Mutating a minibinder against a reductive aminase-like domain

The target is an NADPH-dependent reductive aminase-like C-terminal domain-containing protein from Actinomycetes.

Target sequence: MYGILDGFLQGTALLTAAGVDAAAFTPVASGGLATVASWLPGYARQIDEGAYAAADSTMDTHLAAIDHLVHESESLGVSTEFPRFVKALADRAIADGHGGNGYPALIEQFRKPAGDRP

Starting binder sequence: MKFEIDFDDPEKILEDIEKYKNEMSDFVKKYSEKHSDEDDKQTLRFVLDIIKLMIRIRKTHKKSDHSYIYVLRFFADFLKIFEKRLERIYKKLQ

Modelled complex:
Amino acid sequence: MYGILDGFLQGTALLTAAGVDAAAFTPVASGGLATVASWLPGYARQIDEGAYAAADSTMDTHLAAIDHLVHESESLGVSTEFPRFVKALADRAIADGHGGNGYPALIEQFRKPAGDRP
Amino acid sequence: MKFEIDFDDPEKILEDIEKYKNEMSDFVKKYSEKHSDEDDKQTLRFVLDIIKLMIRIRKTHKKSDHSYIYVLRFFADFLKIFEKRLERIYKKLQ
């Protein structure tokens, strides 16, 4: 629940800094949530199987978008804490060899706390 | 067969955004007339709504505030995440 709400709030902070009302953004954000919800059954199957071959976008492609989000948030003076957290997870996934795998491979970073790495 | 949108060139997406809005609108219409896959329809509508939002941002920004361009660049790059899905859906029309 809170991860979804905070993602919406981060996106809304970015758009309002660019002059877009929260009310104007909300229908697009809701459509995005519905879209990614349709991906979850496939993610669950890959997680249960432990096999993360990319069906669509790779972790490398997602990291490029996340890097852009960090950069544009910084340029707008919006907090970068949230996108940098997401970036740190993606960076570690790629370092572990998941650059060509799909986004569900990121679950391995949640299973392995960042504090375990010197 | 490549979709006409060049997902690797965000600046071209921004230059041609009205053309791509029209192409996506036609794509959504044609796909919805011939197919009933609700997940595919949702994907197409979302991509179209992103493009429409980008056009709205460009048209309604404050003249003295250039911060809107950072949001436009983010969305243009973000569309690449959907490239392979859009290509698969497009092939179903052929």

All structures here, and every verdict on binding, are computed rather than measured.

The first design puts glutamate in place of Asp39, which rests on the target's Ser38, and alanine in place of Tyr70, which covers the target's Glu72, Ser75 and Leu76. Swapped into the starting binder, the pair impairs predicted binding. Glu39 keeps its contact, but Ala70 falls short of Ser75, so losing the ring's broad surface is a likely cost.

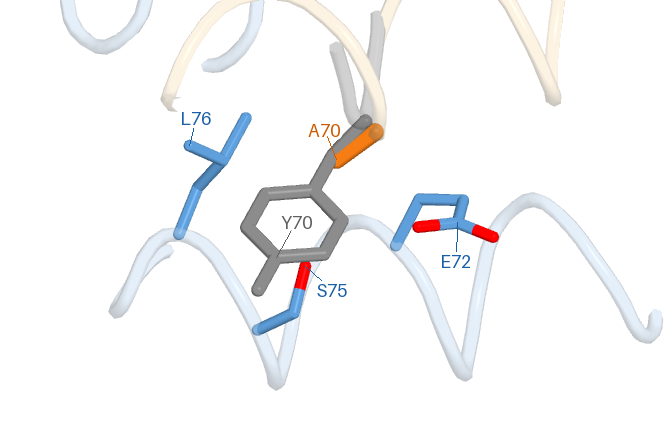
Alanine in place of Tyr70 beside the target's Glu72, Ser75 and Leu76, with old side chains gray, new ones orange and target residues blue in all close-ups. Here and below, any dashes link polar atoms that lie close in one sampled model; the text counts only contacts that most of the models share.

Next come asparagine in place of Asp49, which grazes the target's Val28, and glutamate in place of Ser67, which brushes the target's Ala17, Ala18 and Leu76. The modelled grip loosens. Asn49 remains marginal, while Glu67 settles against Leu76, where a carboxylate may suit the nonpolar surroundings poorly.

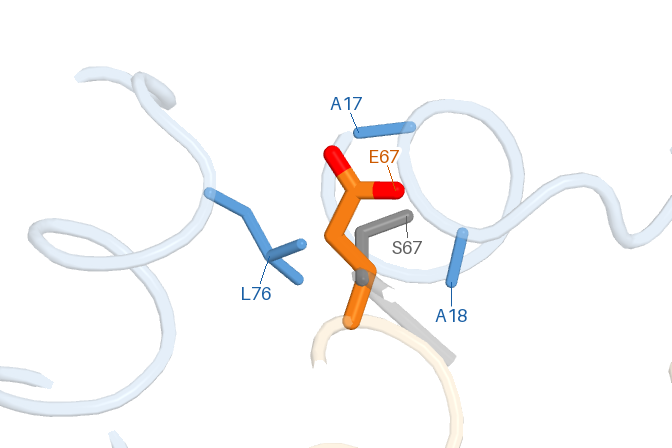
Glutamate in place of Ser67, with the target's Ala17, Ala18 and Leu76.

Tryptophan in place of Leu53, which lies on the target's Val28, is paired with methionine in place of Ile81, which meets the target's His62 and makes a backbone hydrogen bond with its Ser57. This design is predicted to bind less strongly than the current lead. Trp53 spreads onto the target's Val20 and Ala24, but the Ser57 bond disappears, as do the hydrogen bonds from the binder's Gln42 to the target's Gly31 and Thr35. The added bulk may shift the binder's helices.

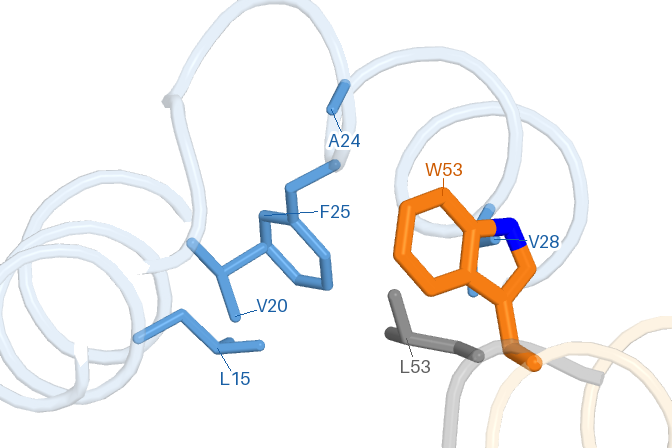
Tryptophan in place of Leu53, with the target's Leu15, Val20, Ala24, Phe25 and Val28.

Another design has serine in place of Asp39, leucine in place of Phe46, isoleucine in place of Val71 and asparagine in place of Arg85. On the target, Asp39 meets Ser38, Phe46 covers Val28, Gly31, Gly32 and Thr35, Val71 touches Leu15 and Ala18, and Arg85 leans on Trp39 and forms a salt bridge with Asp56. The binder is expected to hold far less firmly. No reliable pose emerges, though losing both the salt bridge and a flat ring suited to a glycine-lined surface could explain the drop.

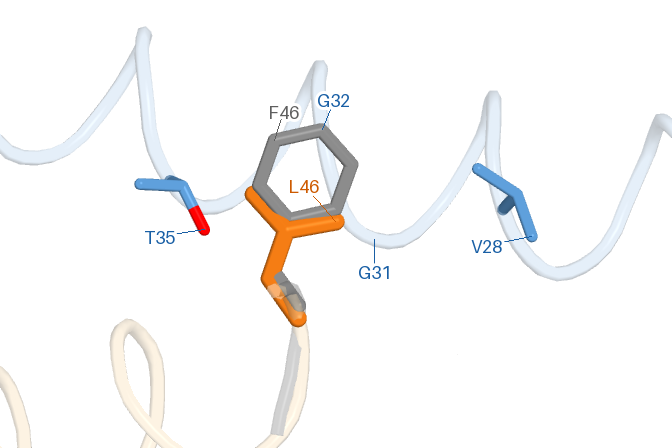
Leucine in place of Phe46, with the target's Val28, Gly31, Gly32 and Thr35.

Asparagine in place of Arg85 returns, with glutamate in place of Asp65, a loop residue without steady target contact, phenylalanine in place of the peripheral Ser67, and threonine in place of Asp77, which touches the target's His68. These mutations impair computed binding. Thr77 hydrogen-bonds to His68 and Phe67 reaches the target's Leu76, but Asn85 loses the target's Trp39 and the salt bridge to Asp56, which probably outweighs those gains.

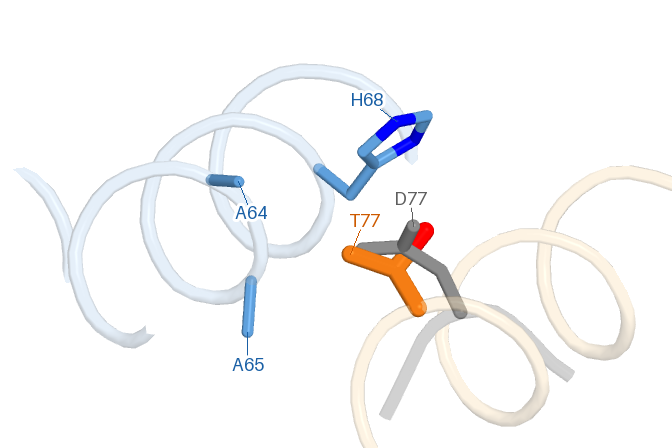
Threonine in place of Asp77, with the target's Ala64, Ala65 and His68.

Serine in place of Asp39, beside the target's Ser38, now joins glutamate in place of Arg56, which skims the target's Ala24, and aspartate in place of both Ser67 and Tyr70, neighbors of the target's Leu76. The predicted grip loosens sharply. Glu56 and Asp67 make no steady contact, and the binder's Gln42 loses its original hydrogen bonds. Asp70 gives up the target's Ser75 and Leu76 and sits near its Glu72, where the like charges probably repel.

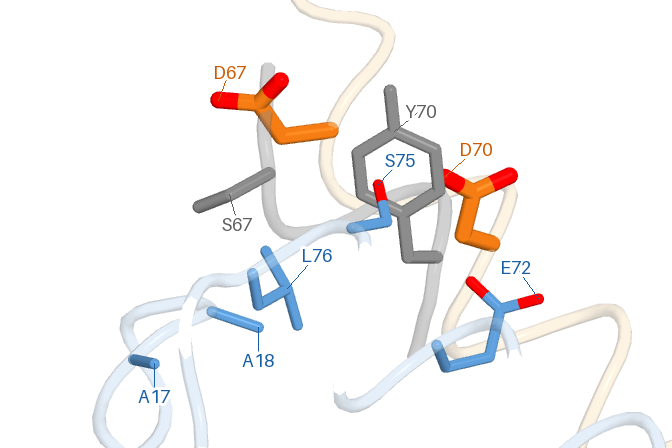
Aspartate in place of Tyr70 and Ser67, with the target's Ala17, Ala18, Glu72, Ser75 and Leu76.

The next design has tryptophan in place of Tyr68, alanine in place of Val71, leucine in place of Ile81 and lysine in place of Phe82. On the target, the old residues respectively graze Ala18, touch Leu15 and Ala18, meet Ser57 and His62, and lie against Trp39. Modelled binding is weaker than the current lead's. Trp68 stays marginal and Leu81 keeps the Ser57 bond, but Ala71 hardly reaches its partners and Lys82 brings a charge against Trp39. Poorer nonpolar packing is a plausible cause.

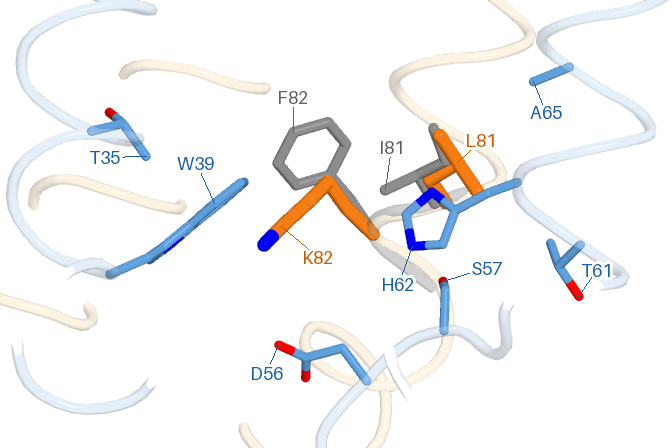
Leucine in place of Ile81 and lysine in place of Phe82, with target residues including Trp39, Ser57 and His62.

Leucine in place of Tyr68, at the edge of the target's Ala18, accompanies tyrosine in place of Ile81, beside the target's Ser57 and His62. The binder holds far less firmly in the prediction, and its placement becomes uncertain. Since Tyr68 makes so little contact, crowding by the ring at 81 is the likelier explanation.

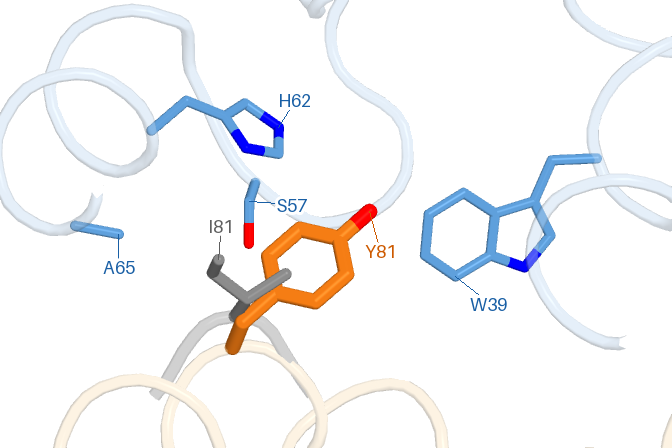
Tyrosine in place of Ile81, with the target's Trp39, Ser57, His62 and Ala65.

Isoleucine in place of Gln42, which hydrogen-bonds to the target's Thr35 and Gly31 backbone, comes with lysine in place of Thr43, which only brushes Thr35. The pair greatly impairs predicted binding. The model gives no dependable complex, but an isoleucine side chain cannot make glutamine's hydrogen bonds, which may help position this helix.

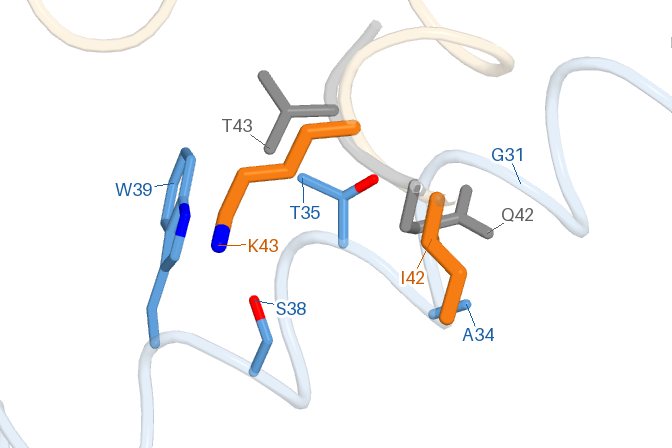
Isoleucine in place of Gln42 and lysine in place of Thr43, with target residues including Gly31, Ala34 and Thr35.

A further design has isoleucine in place of both Asp39 and Phe82, lysine in place of Ser67 and histidine in place of Phe74. On the target, Asp39 meets Ser38, Phe82 meets Trp39, Ser67 skims Ala17, Ala18 and Leu76, and Phe74 rests on His68 and Leu69. The computed grip tightens, and this becomes the current lead, with all four mutations carried forward. Both isoleucines keep the old partners, Lys67 lies along Ala18 and Leu76, and the binder's Phe75 gains the target's Phe25, although His74 makes only faint contact. Lysine's long aliphatic stem may help, but no mutation can be credited alone.

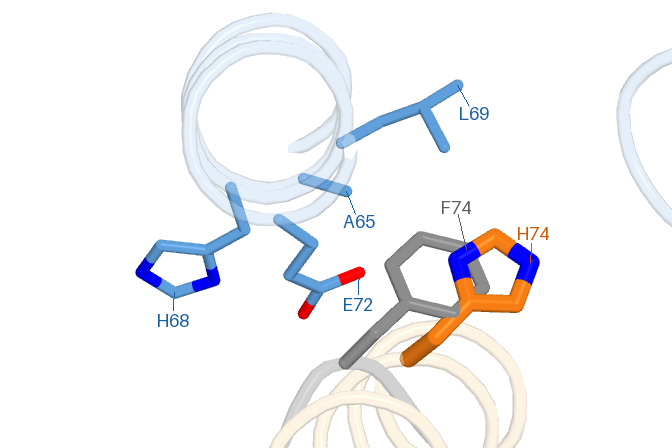
Histidine in place of Phe74, with the target's Ala65, His68, Leu69 and Glu72.

Onto this lead go valine in place of both Ile57 and Ile81, asparagine in place of Tyr70 and lysine in place of Arg88. On the target, Ile57 touches Val20, Ile81 meets Ser57, Thr61 and His62, Tyr70 spans Glu72, Ser75 and Leu76, and Arg88 bonds to Asp56 and the Ala55 backbone. The design is expected to bind less strongly than the current lead. Lys88 preserves both bonds and Asn70 hydrogen-bonds to Ser75. However, Asn70 leaves Leu76, Val81 leaves Thr61 and Val57 scarcely reaches Val20, suggesting that the shorter side chains underfill the interface.

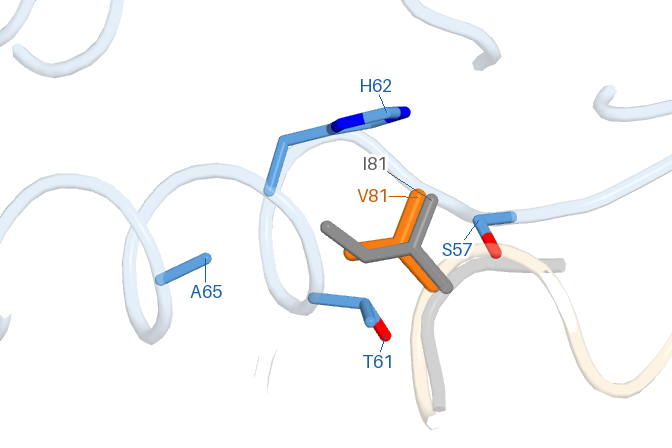
Valine in place of Ile81, with the target's Ser57, Thr61, His62 and Ala65.

Next are isoleucine in place of Lys67, asparagine in place of Ile81, phenylalanine in place of Ile82 and leucine in place of Arg88. The old residues respectively contact the target's Ala18 and Leu76, its Ser57, Thr61 and His62, its Trp39, and its Ala55 and Asp56. The binder is predicted to hold far less firmly. No trustworthy pose is available, but leucine cannot form the salt bridge, and asparagine removes nonpolar bulk at 81.

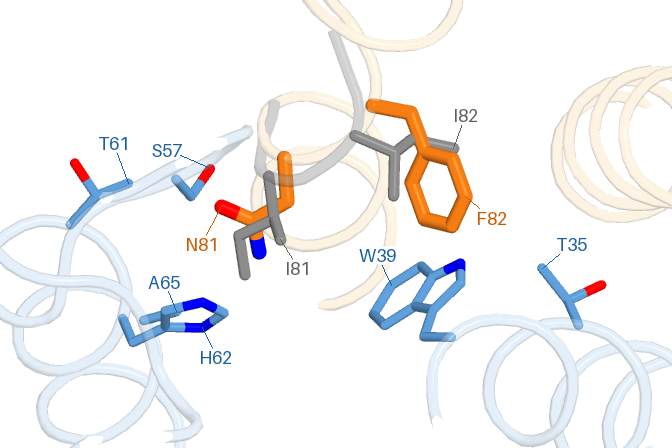
Asparagine in place of Ile81 and phenylalanine in place of Ile82, overlaid on the earlier design's pose, with target residues including Trp39, Ser57 and His62.

Lysine in place of Thr43, just touching the target's Thr35, is combined with methionine in place of Tyr70, threonine in place of Phe78 and glutamate in place of Arg88. On the target, Tyr70 covers Glu72, Ser75 and Leu76, Phe78 lies against Trp39, and Arg88 pairs with Asp56. The set severely impairs modelled binding and leaves the binding mode unresolved. Removing two aromatic rings and reversing the charge opposite Asp56 could each contribute.

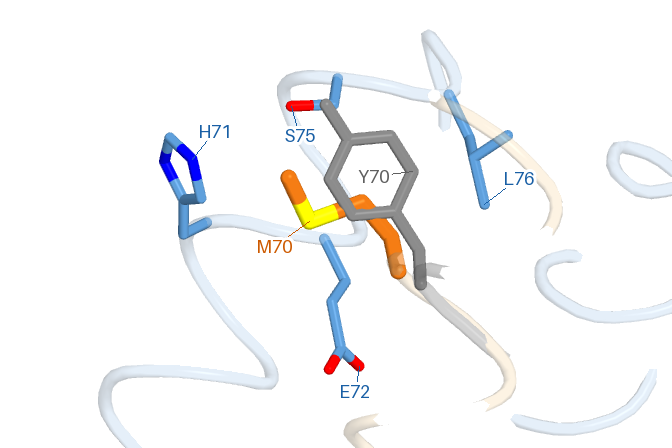
Methionine in place of Tyr70, with the target's His71, Glu72, Ser75 and Leu76.

Another design brings tryptophan in place of Gln42, alanine in place of Lys67, arginine in place of Tyr70 and valine in place of Phe75. On the target, Gln42 bonds to Gly31 and Thr35, Lys67 and Tyr70 share Leu76, and Phe75 meets Leu15 and Phe25. The predicted grip loosens greatly. Trp42 makes neither hydrogen bond, Ala67 and Arg70 both miss Leu76, and Val75 has no steady contact. Arg70 touches the target's Glu72, but the opposite charges apparently cannot offset these losses.

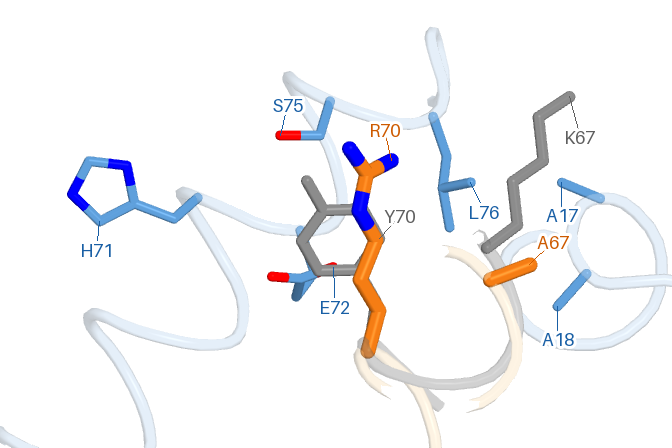
Arginine in place of Tyr70 and alanine in place of Lys67, with target residues including Ala18, Glu72 and Leu76.

Tryptophan in place of the hydrogen-bonding Gln42 recurs with asparagine in place of Arg73, serine in place of Ile81 and tyrosine in place of Lys84. On the target, Arg73 grazes Glu72, Ile81 meets Ser57, Thr61 and His62, and Lys84 rests on Asp56. Computed binding is far weaker than the current lead's. With no credible pose to inspect, the cause stays open, though positions 42 and 81 have each featured in earlier setbacks.

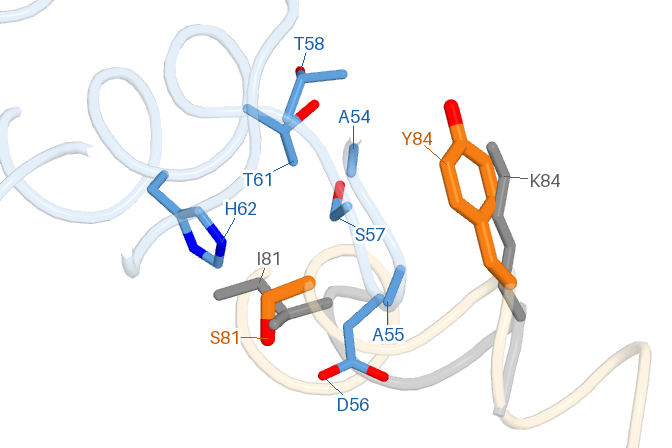
Serine in place of Ile81 and tyrosine in place of Lys84, with target residues including Asp56, Ser57, Thr61 and His62.

Phenylalanine in place of His74, which lightly touches the target's Leu69 and Glu72, is paired with valine in place of Lys80, which brushes the target's Ser57. The binder is expected to hold more firmly, and both mutations are kept. Phe74 nestles among the target's Leu14, Leu15, Phe25 and Leu69 and makes a backbone hydrogen bond with Glu72, while Val80 stays peripheral. Filling this hydrophobic pocket probably helps, which would mean the earlier gain came despite His74, but Val80's share is not isolated.

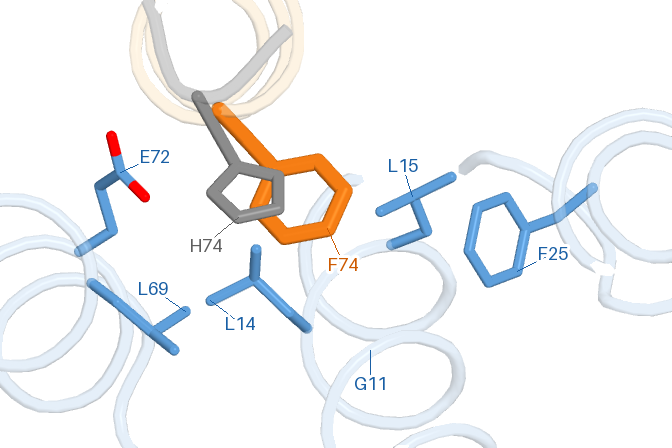
Phenylalanine in place of His74, with the target's Gly11, Leu14, Leu15, Phe25, Leu69 and Glu72.

This is the best design overall, with a confidently modelled interface and predicted binding far stronger than at the start. It differs from the starting binder at Ile39, Lys67, Val80 and Ile82.

Final binder sequence: MKFEIDFDDPEKILEDIEKYKNEMSDFVKKYSEKHSDEIDKQTLRFVLDIIKLMIRIRKTHKKSDHKYIYVLRFFADFLVIIEKRLERIYKKLQ

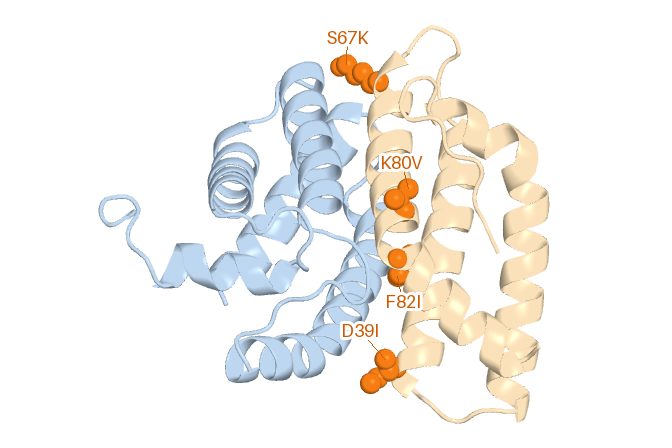
The final complex, target pale blue and binder pale orange, with side chains that differ from the start as orange spheres.

The predictions favor a well-filled nonpolar center, with the binder's Phe74, Phe75 and Val71 around the target's Leu15, its Leu53 and Ile57 on the target's Val28 and Val20, and its flat Phe46 over the target's Gly31 and Gly32. At one end, they favor the ring of Tyr70 and the long Lys67 beside the target's Leu76. Toward the other, they favor isoleucine at binder positions 39, 81 and 82, against the target's Ser38, His62 and Trp39 respectively. The favored polar anchors are Gln42, hydrogen-bonded to the target's Gly31 and Thr35, and positive side chains at 85 and 88 facing the target's Asp56.

Every design that replaces the binder's Gln42, Tyr70 or Ile81 is predicted to bind less well, though always with other mutations present. With that caveat, the predictions argue against shrinking the nonpolar contacts, adding large rings at 42, 53 or 81, removing the positive charges opposite the target's Asp56, and placing acidic residues at 67 or 70.